# Reshaping a nanobody against a bacterial PAS domain

The starting design was a 120-residue nanobody, modelled with all three of its binding loops (CDRs) against a bacterial PAS fold-4 domain-containing protein. Every structure and outcome here was computed, and none was measured.

Target sequence: MIDEKVIEAFHIMWDSFPAPVRLIHKNKTVLAVNETAQSMGMKTEVPCFAIGTPEAHKGCMANEAITSNKAQVQHVGSEKIKYWLPVKDYPDVYVHYTITIDSAK

Starting nanobody: QVQLVESGGGVVQPGRSLRLSCAASGFTLRYYPVGWYRQAPGKQRELVASISGGGSDTNYADSVKGRFTISRDNSKNTMYLQMNSLKPEDTAVYYCAKRNYINLESPDYWGQGTQVTVSS

Structure prediction before any mutation:
Amino acid sequence: MIDEKVIEAFHIMWDSFPAPVRLIHKNKTVLAVNETAQSMGMKTEVPCFAIGTPEAHKGCMANEAITSNKAQVQHVGSEKIKYWLPVKDYPDVYVHYTITIDSAK
Amino acid sequence: QVQLVESGGGVVQPGRSLRLSCAASGFTLRYYPVGWYRQAPGKQRELVASISGGGSDTNYADSVKGRFTISRDNSKNTMYLQMNSLKPEDTAVYYCAKRNYINLESPDYWGQGTQVTVSS
Repeated sequence: MIDEKVIEAFHIMWDSFPAPVRLIHKNKTVLAVNETAQSMGMKTEVPCFAIGTPEAHKGCMANEAITSNKAQVQHVGSEKIKYWLPVKDYPDVYVHYTITIDSAK
Repeated sequence: QVQLVESGGGVVQPGRSLRLSCAASGFTLRYYPVGWYRQAPGKQRELVASISGGGSDTNYADSVKGRFTISRDNSKNTMYLQMNSLKPEDTAVYYCAKRNYINLESPDYWGQGTQVTVSS
């Protein structure tokens, strides 16, 4: 069951995070995006595979995160780390984001 | 608890304008897809205008495009419907609604409705 508590909490915790973050339902619907993601034009109410590449969906760890109830972490090359985080008490949703690591000069 | 309260309806002559307001409580309006619906006598409730959650994308029924404008004021947690060039065909009860995240075709919360009557 998705209720207003998880959406409100998502925005409280993630709107100031400097990378795009999405709250996604196990049926692939994007339920919320943080303020950073919104500024980049990411949308809600669309399938998560309408965002990103087909390659990302083939390597997606979302099902593993939901099934195991444990965070999943995937390194993509030397510059990116992808996260899929289960949400406590909300087993049908997860938080997804990617961190880009800037190299020192 | 989610509540939606409409106001601003009334009886007006054709060609005139009204602005409807929808005050939301129990949720942050800009986080959710929200919209205005109407139900004329003997008809099913139909979408009039909507605005996306987390953004400003709007959609309008063809019958109201160019005449009606949906907007929101996030500081007041209130949504509006500006209705210009009103026609007798716009006569209906107008509802504000918050949509379901999973079922994008059906709202999960509704206001009580406000009557708009356009007649001579």

Residues are numbered sequentially along each chain, not by an antibody scheme. In CDR1, Thr28, Tyr31 and Tyr32 met a target helix bearing Glu4, Ile7, Glu8 and His11, while Pro33 rested on the target's Glu45. CDR2 made backbone hydrogen bonds to the target's Gln38 and Thr44 and a salt bridge to its Lys43. CDR3 reached the target's strand residues His25 and Leu31, and its Lys98 paired with target Glu4.

A script chose the substitutions, making each mutant from the best design so far, called the template.

## 1. Isoleucine 102 to leucine

This CDR3 substitution was expected to help, and the mutant became the template. Isoleucine had lain against the target's His25 and Leu31. Leucine kept those neighbours and also reached Ile2 and Thr29. Its branch sits farther from the backbone, which may have suited the patch in this version of the loop.

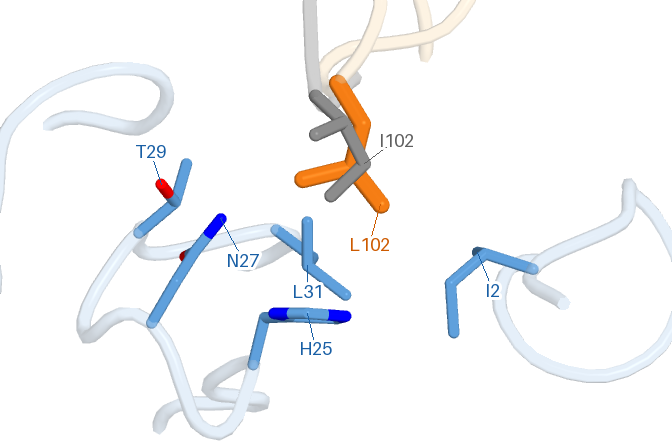
Isoleucine 102 (gray) to leucine (orange), with the target's Ile2, His25, Asn27, Thr29 and Leu31 in blue. Throughout, dashed lines are the polar contacts of just the one model drawn; the text follows the consensus of the predictions, so the two can differ.

## 2. Phenylalanine 27 to methionine

Methionine at this CDR1 position was expected to hurt badly. Phenylalanine had only grazed the target's Glu4 and Glu8, yet the mutant could not be placed reliably on the target. Such faint contacts do not explain the loss, though the ring may have supported CDR1 from within.

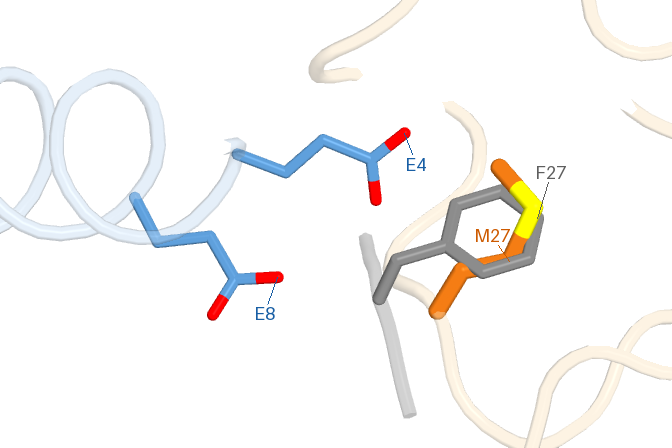
Phenylalanine 27 to methionine, with the target's Glu4 and Glu8.

## 3. Tyrosine 101 to proline

Putting proline into CDR3 was expected to help, and it was carried forward. In the template, tyrosine had touched the target's Leu31, Thr44 and Glu45 and hydrogen-bonded to Thr44. Proline kept only Leu31. Elsewhere, the binder's Gly53 gained a backbone hydrogen bond to target Glu45, its Arg99 lost a salt bridge to that residue, and its Val2 left target Glu4. Proline restricts the backbone, so a better-shaped loop may have outweighed the lost contacts.

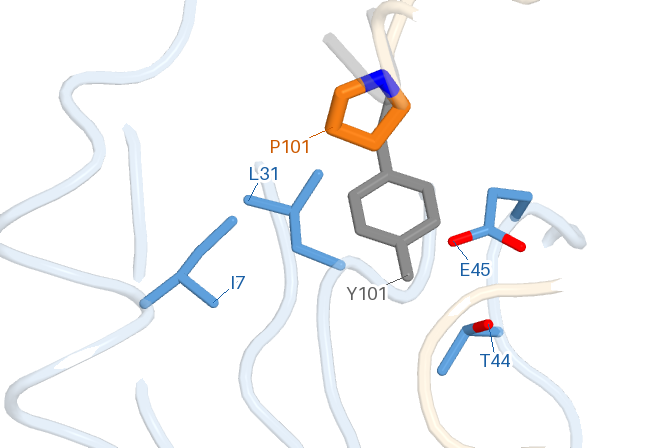
Tyrosine 101 to proline, with the target's Ile7, Leu31, Thr44 and Glu45.

## 4. Aspartate 57 to glutamate

Lengthening this CDR2 side chain was expected to make little difference, so aspartate stayed. Either acid leaned on the target's Lys43 and formed a salt bridge with it. The flexible lysine could probably accommodate both lengths.

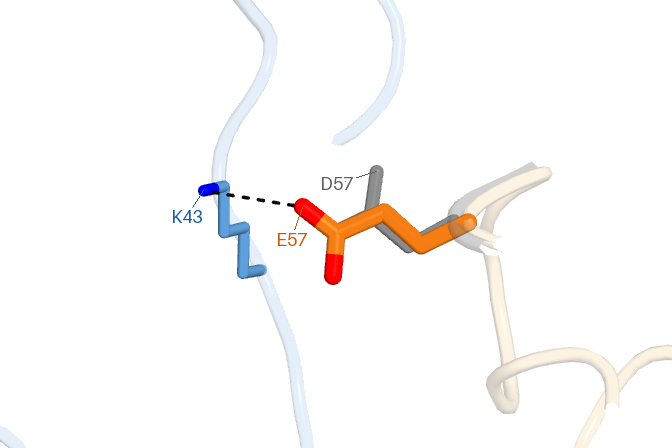
Aspartate 57 to glutamate, beside the target's Lys43.

## 5. Leucine 102 to isoleucine

Restoring isoleucine was expected neither to help nor to hurt, and the template kept leucine. Isoleucine held on to the target's Ile2, His25 and Thr29 but lost Leu31. Leucine's earlier advantage did not reappear, perhaps because the neighbouring binder residue was now proline. A preference seen in one background need not survive in another.

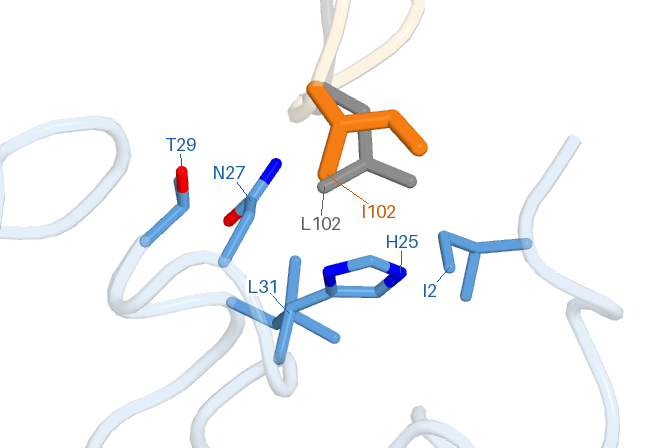
Leucine 102 to isoleucine, among the target's Ile2, His25, Asn27, Thr29 and Leu31.

## 6. Tyrosine 109 to histidine

No real change was expected from histidine at the end of CDR3, and it was not adopted. Both rings merely brushed the target's Glu4, as might be expected at the rim of an interface. The binder's Tyr32 lost its packing against target Glu8 without evident cost.

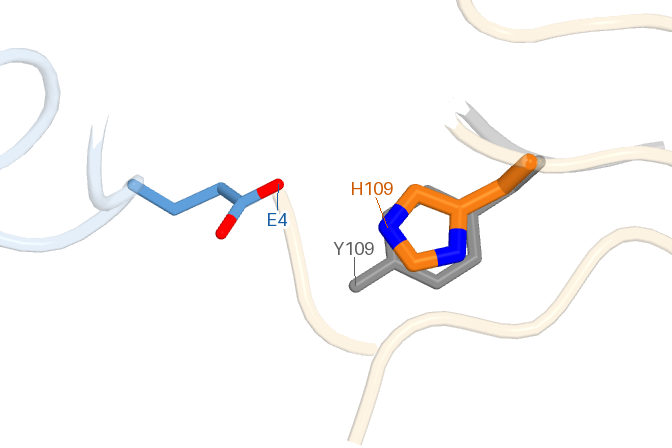
Tyrosine 109 to histidine, near the target's Glu4.

## 7. Tyrosine 31 to histidine

The same exchange in CDR1 was expected to hurt. Tyrosine had spread across Ile7, Glu8 and His11 on the target helix. Histidine still met His11 and made a hydrogen bond to Glu8, but it lost Ile7, and the binder's Thr28 lost its backbone hydrogen bond to Glu8. The new polar contact apparently could not replace the larger ring's coverage.

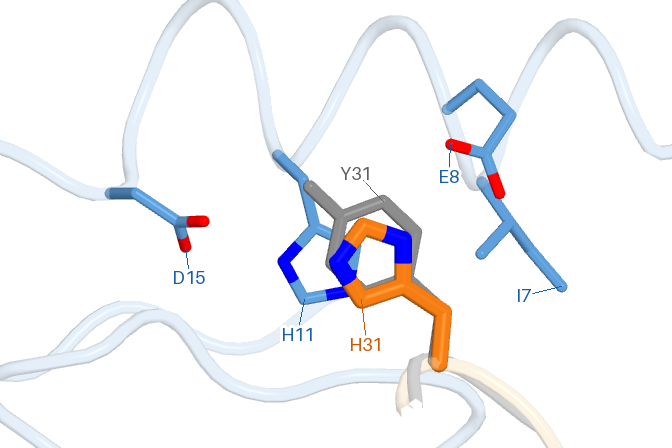
Tyrosine 31 to histidine, with the target's Ile7, Glu8, His11 and Asp15.

## 8. Tyrosine 31 to asparagine and tyrosine 32 to glutamate

Together, these CDR1 substitutions were expected to hurt severely. The tyrosines had covered the target's Glu4, Ile7, Glu8 and His11, with Tyr32 hydrogen-bonding to Glu8 and the backbone of Glu4. No trustworthy arrangement of the mutant complex emerged. Removing both rings and bringing a negative charge to an acidic surface were plausible causes, but the pair did not isolate either substitution.

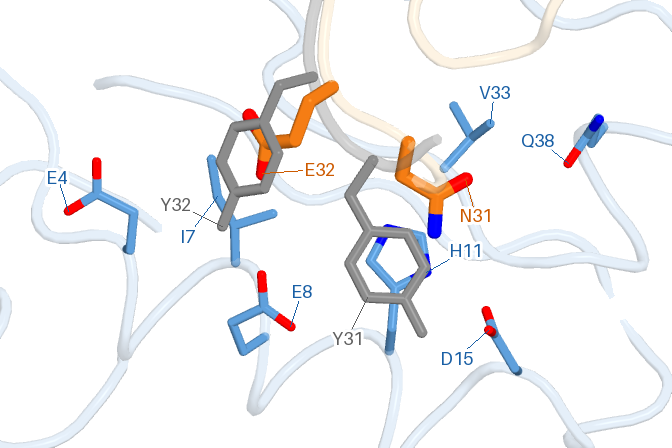
Tyrosine 31 to asparagine and tyrosine 32 to glutamate, overlaid on the template's pose, with target residues including Glu4, Ile7, Glu8 and His11.

## 9. Tyrosine 32 to arginine

Arginine here was expected to hurt greatly. It formed a salt bridge with the target's Glu4, and the binder's Asp108 no longer sat close to that like charge. However, tyrosine's hydrogen bonds and its fit against target Glu4, Ile7 and Glu8 were gone. Complementary charge seemed a poor substitute for a flat ring with a well-placed hydroxyl.

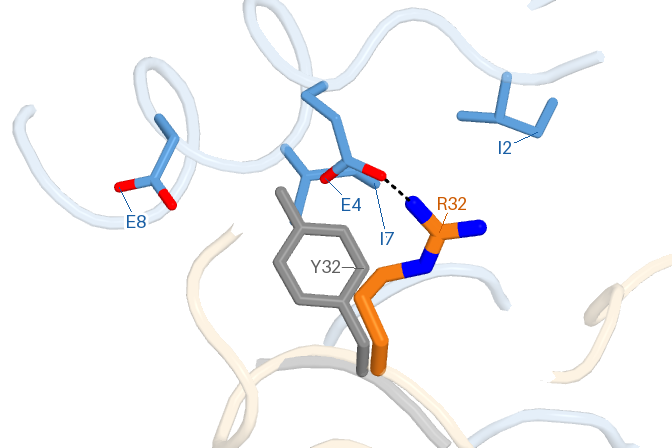
Tyrosine 32 to arginine, with the target's Ile2, Glu4, Ile7 and Glu8.

## 10. Leucine 102 to alanine

Trimming this CDR3 side chain was expected to be roughly neutral, and leucine remained. Alanine retained the target's Ile2 and His25, gave up Thr29 and Leu31, and made a backbone hydrogen bond to Asn27. The binder's Val2 also regained contact with target Glu4. These gains may have offset the losses, or bulk here may have mattered little in this template.

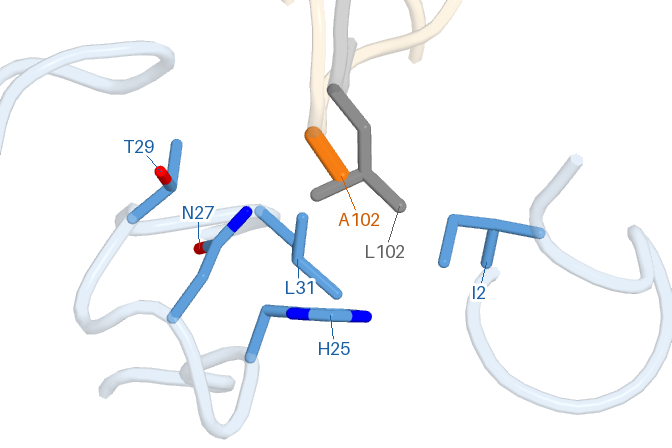
Leucine 102 to alanine, with the target's Ile2, His25, Asn27, Thr29 and Leu31.

## 11. Phenylalanine 27 to tyrosine and leucine 104 to phenylalanine

This pair, in CDR1 and CDR3 respectively, was expected to hurt considerably. Residue 27 still only skimmed the target's Glu8, and residue 104 still rested on its Glu45. The binder's Tyr32 lost its packing against Glu8, but that had been harmless in mutant 6. The contacts therefore left the result unexplained. Position 27 had been sensitive before, though either substitution could have been responsible.

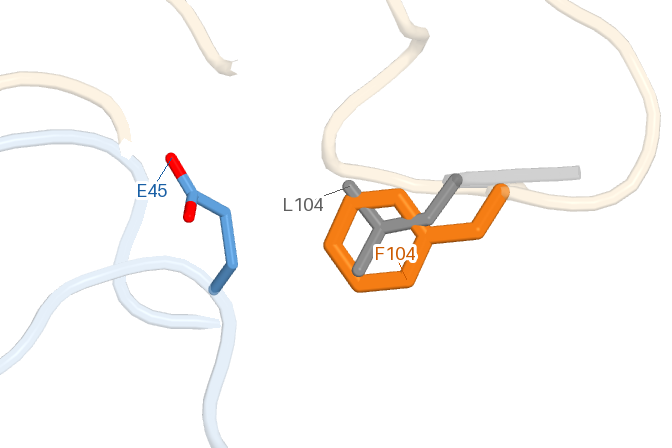
Leucine 104 to phenylalanine, beside the target's Glu45.

## 12. Glycine 55 to serine and serine 56 to glycine

Swapping these CDR2 neighbours was expected to help, and both substitutions entered the template. Gly55 had lightly touched the target's Gln38, and serine grazed Lys43 as well. Position 56 had no lasting contact before or after. The binder's Tyr32 and Asp57 lost packing against target Glu8 and Lys43, respectively. Nothing in these contacts accounts for the gain, but moving the flexible glycine may have eased the turn of the loop.

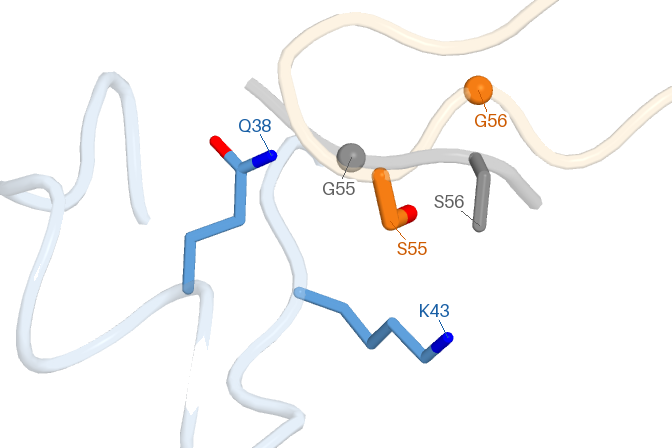
Glycine 55 to serine and serine 56 to glycine, with the target's Gln38 and Lys43.

## 13. Proline 33 to serine

Serine at this CDR1 site was expected to hurt. It hydrogen-bonded to the target's Glu45, where proline had simply nestled against it. Meanwhile, the binder's Gly53 lost its backbone bond to Glu45, and its Tyr32 lost the bond to the backbone of target Glu4. Proline's rigidity may have kept those nearby interactions aligned.

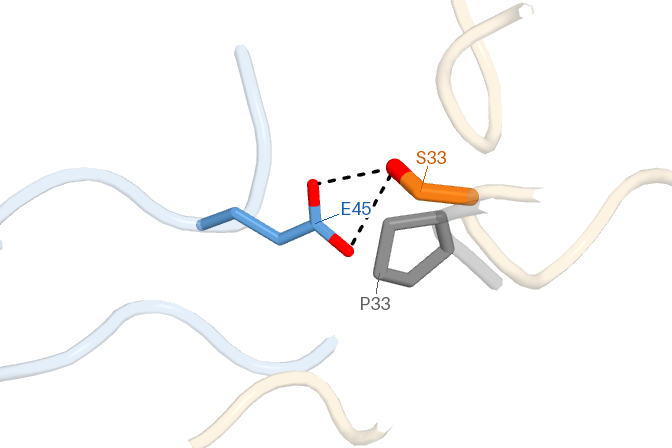
Proline 33 to serine, next to the target's Glu45.

## 14. Glycine 54 to asparagine

Giving this CDR2 position a side chain was expected to hurt. Asparagine preserved glycine's backbone hydrogen bond to the target's Gln38, touched His11 and Val33, and bonded to the Val33 backbone. The binder's Ser55 also gained contact with target Lys43 and hydrogen bonds to Thr44. The richer interface does not explain the setback. Possibly the loop needed a backbone shape that glycine adopts more easily.

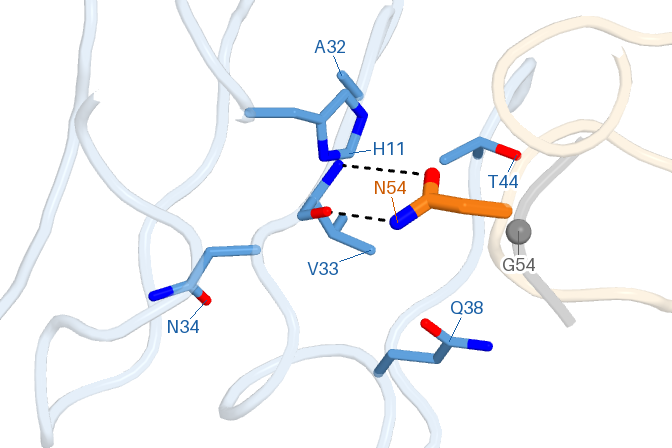
Glycine 54 to asparagine, with target residues including His11, Val33, Gln38 and Thr44.

## 15. Glycine 54 to tyrosine

With tyrosine in the same place, the substitution was expected to hurt a great deal. The ring met the target's His11, Glu35 and Gln38 and hydrogen-bonded to Asp15, while the binder's Asp57 settled back against target Lys43. The backbone bond to Gln38 disappeared. Both replacements for Gly54 thus added contacts and fared worse, suggesting that its small size or flexibility mattered more.

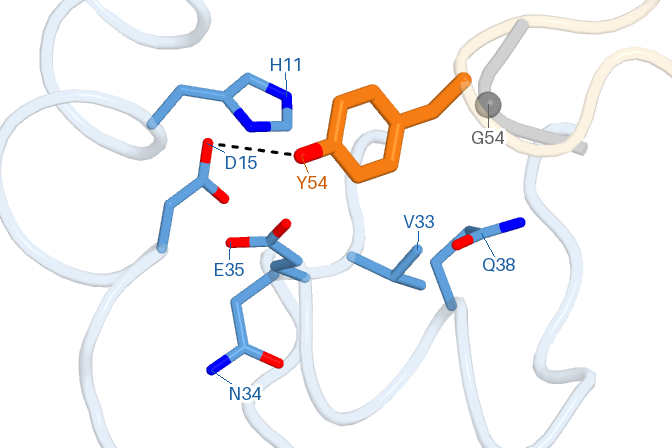
Glycine 54 to tyrosine, with target residues including His11, Asp15, Glu35 and Gln38.

## 16. Tyrosine 32 to serine and glycine 53 to serine

These serines, in CDR1 and CDR2, were expected to hurt sharply. Ser32 scarcely reached the target's Glu4, losing tyrosine's hold on the helix. Ser53 kept the backbone bonds to target Thr44 and Glu45 and added side-chain bonds to both. The binder's Phe27 and Asp57 gained packing against target Glu4 and Lys43, respectively. Given mutant 9, losing Tyr32 was the likelier cause, but Ser53 was never tried alone.

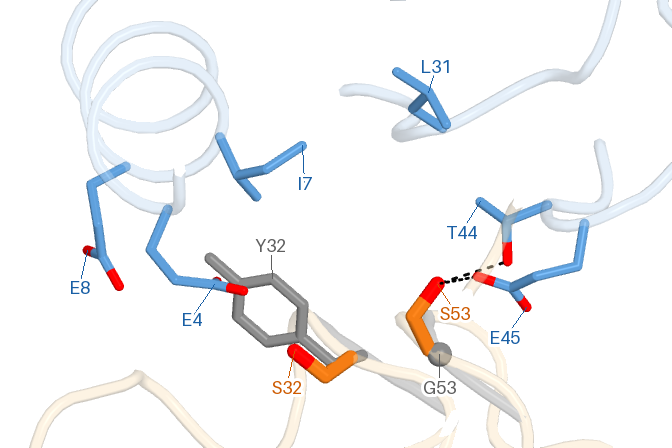
Tyrosine 32 to serine and glycine 53 to serine, with target residues including Glu4, Ile7, Glu8, Thr44 and Glu45.

## What this target wants from a binder

The best design was mutant 12, which carried Ser55, Gly56, Pro101 and Leu102. It was predicted to be a far better binder than the starting nanobody, and its interface was modelled with confidence.

Final nanobody: QVQLVESGGGVVQPGRSLRLSCAASGFTLRYYPVGWYRQAPGKQRELVASISGGSGDTNYADSVKGRFTISRDNSKNTMYLQMNSLKPEDTAVYYCAKRNPLNLESPDYWGQGTQVTVSS

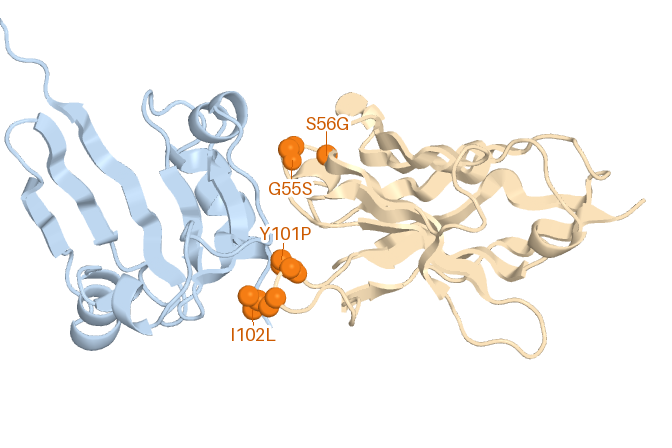
The final complex, with the target in pale blue, the binder in pale orange and side chains that differ from the start as orange spheres.

The predictions favored tyrosines at binder positions 31 and 32, covering the target helix from Glu4 to His11. They were supported by Thr28, hydrogen-bonded to target Glu8, and Lys98, paired with target Glu4. Every mutant that replaced either tyrosine was expected to bind less well, even one offering a new salt bridge.

Around the target's Gln38, Thr44 and Glu45, the favored design used Pro33 and Leu104 for packing and the backbones of Gly53 and Gly54 for hydrogen bonds, followed by the Ser55 and Gly56 pair. Either acid at position 57 suited target Lys43. Near the target's strands, proline was preferred to tyrosine at 101, and with it in place, leucine, isoleucine and alanine served about equally at 102.

The predictions argued against smaller polar or charged replacements for the CDR1 tyrosines, serine at 33, added bulk at 54 and disturbing Phe27, however slight its contact looked. Overall, they favored aromatic cover on the helix and well-placed prolines and glycines in the loops over extra contacts for their own sake.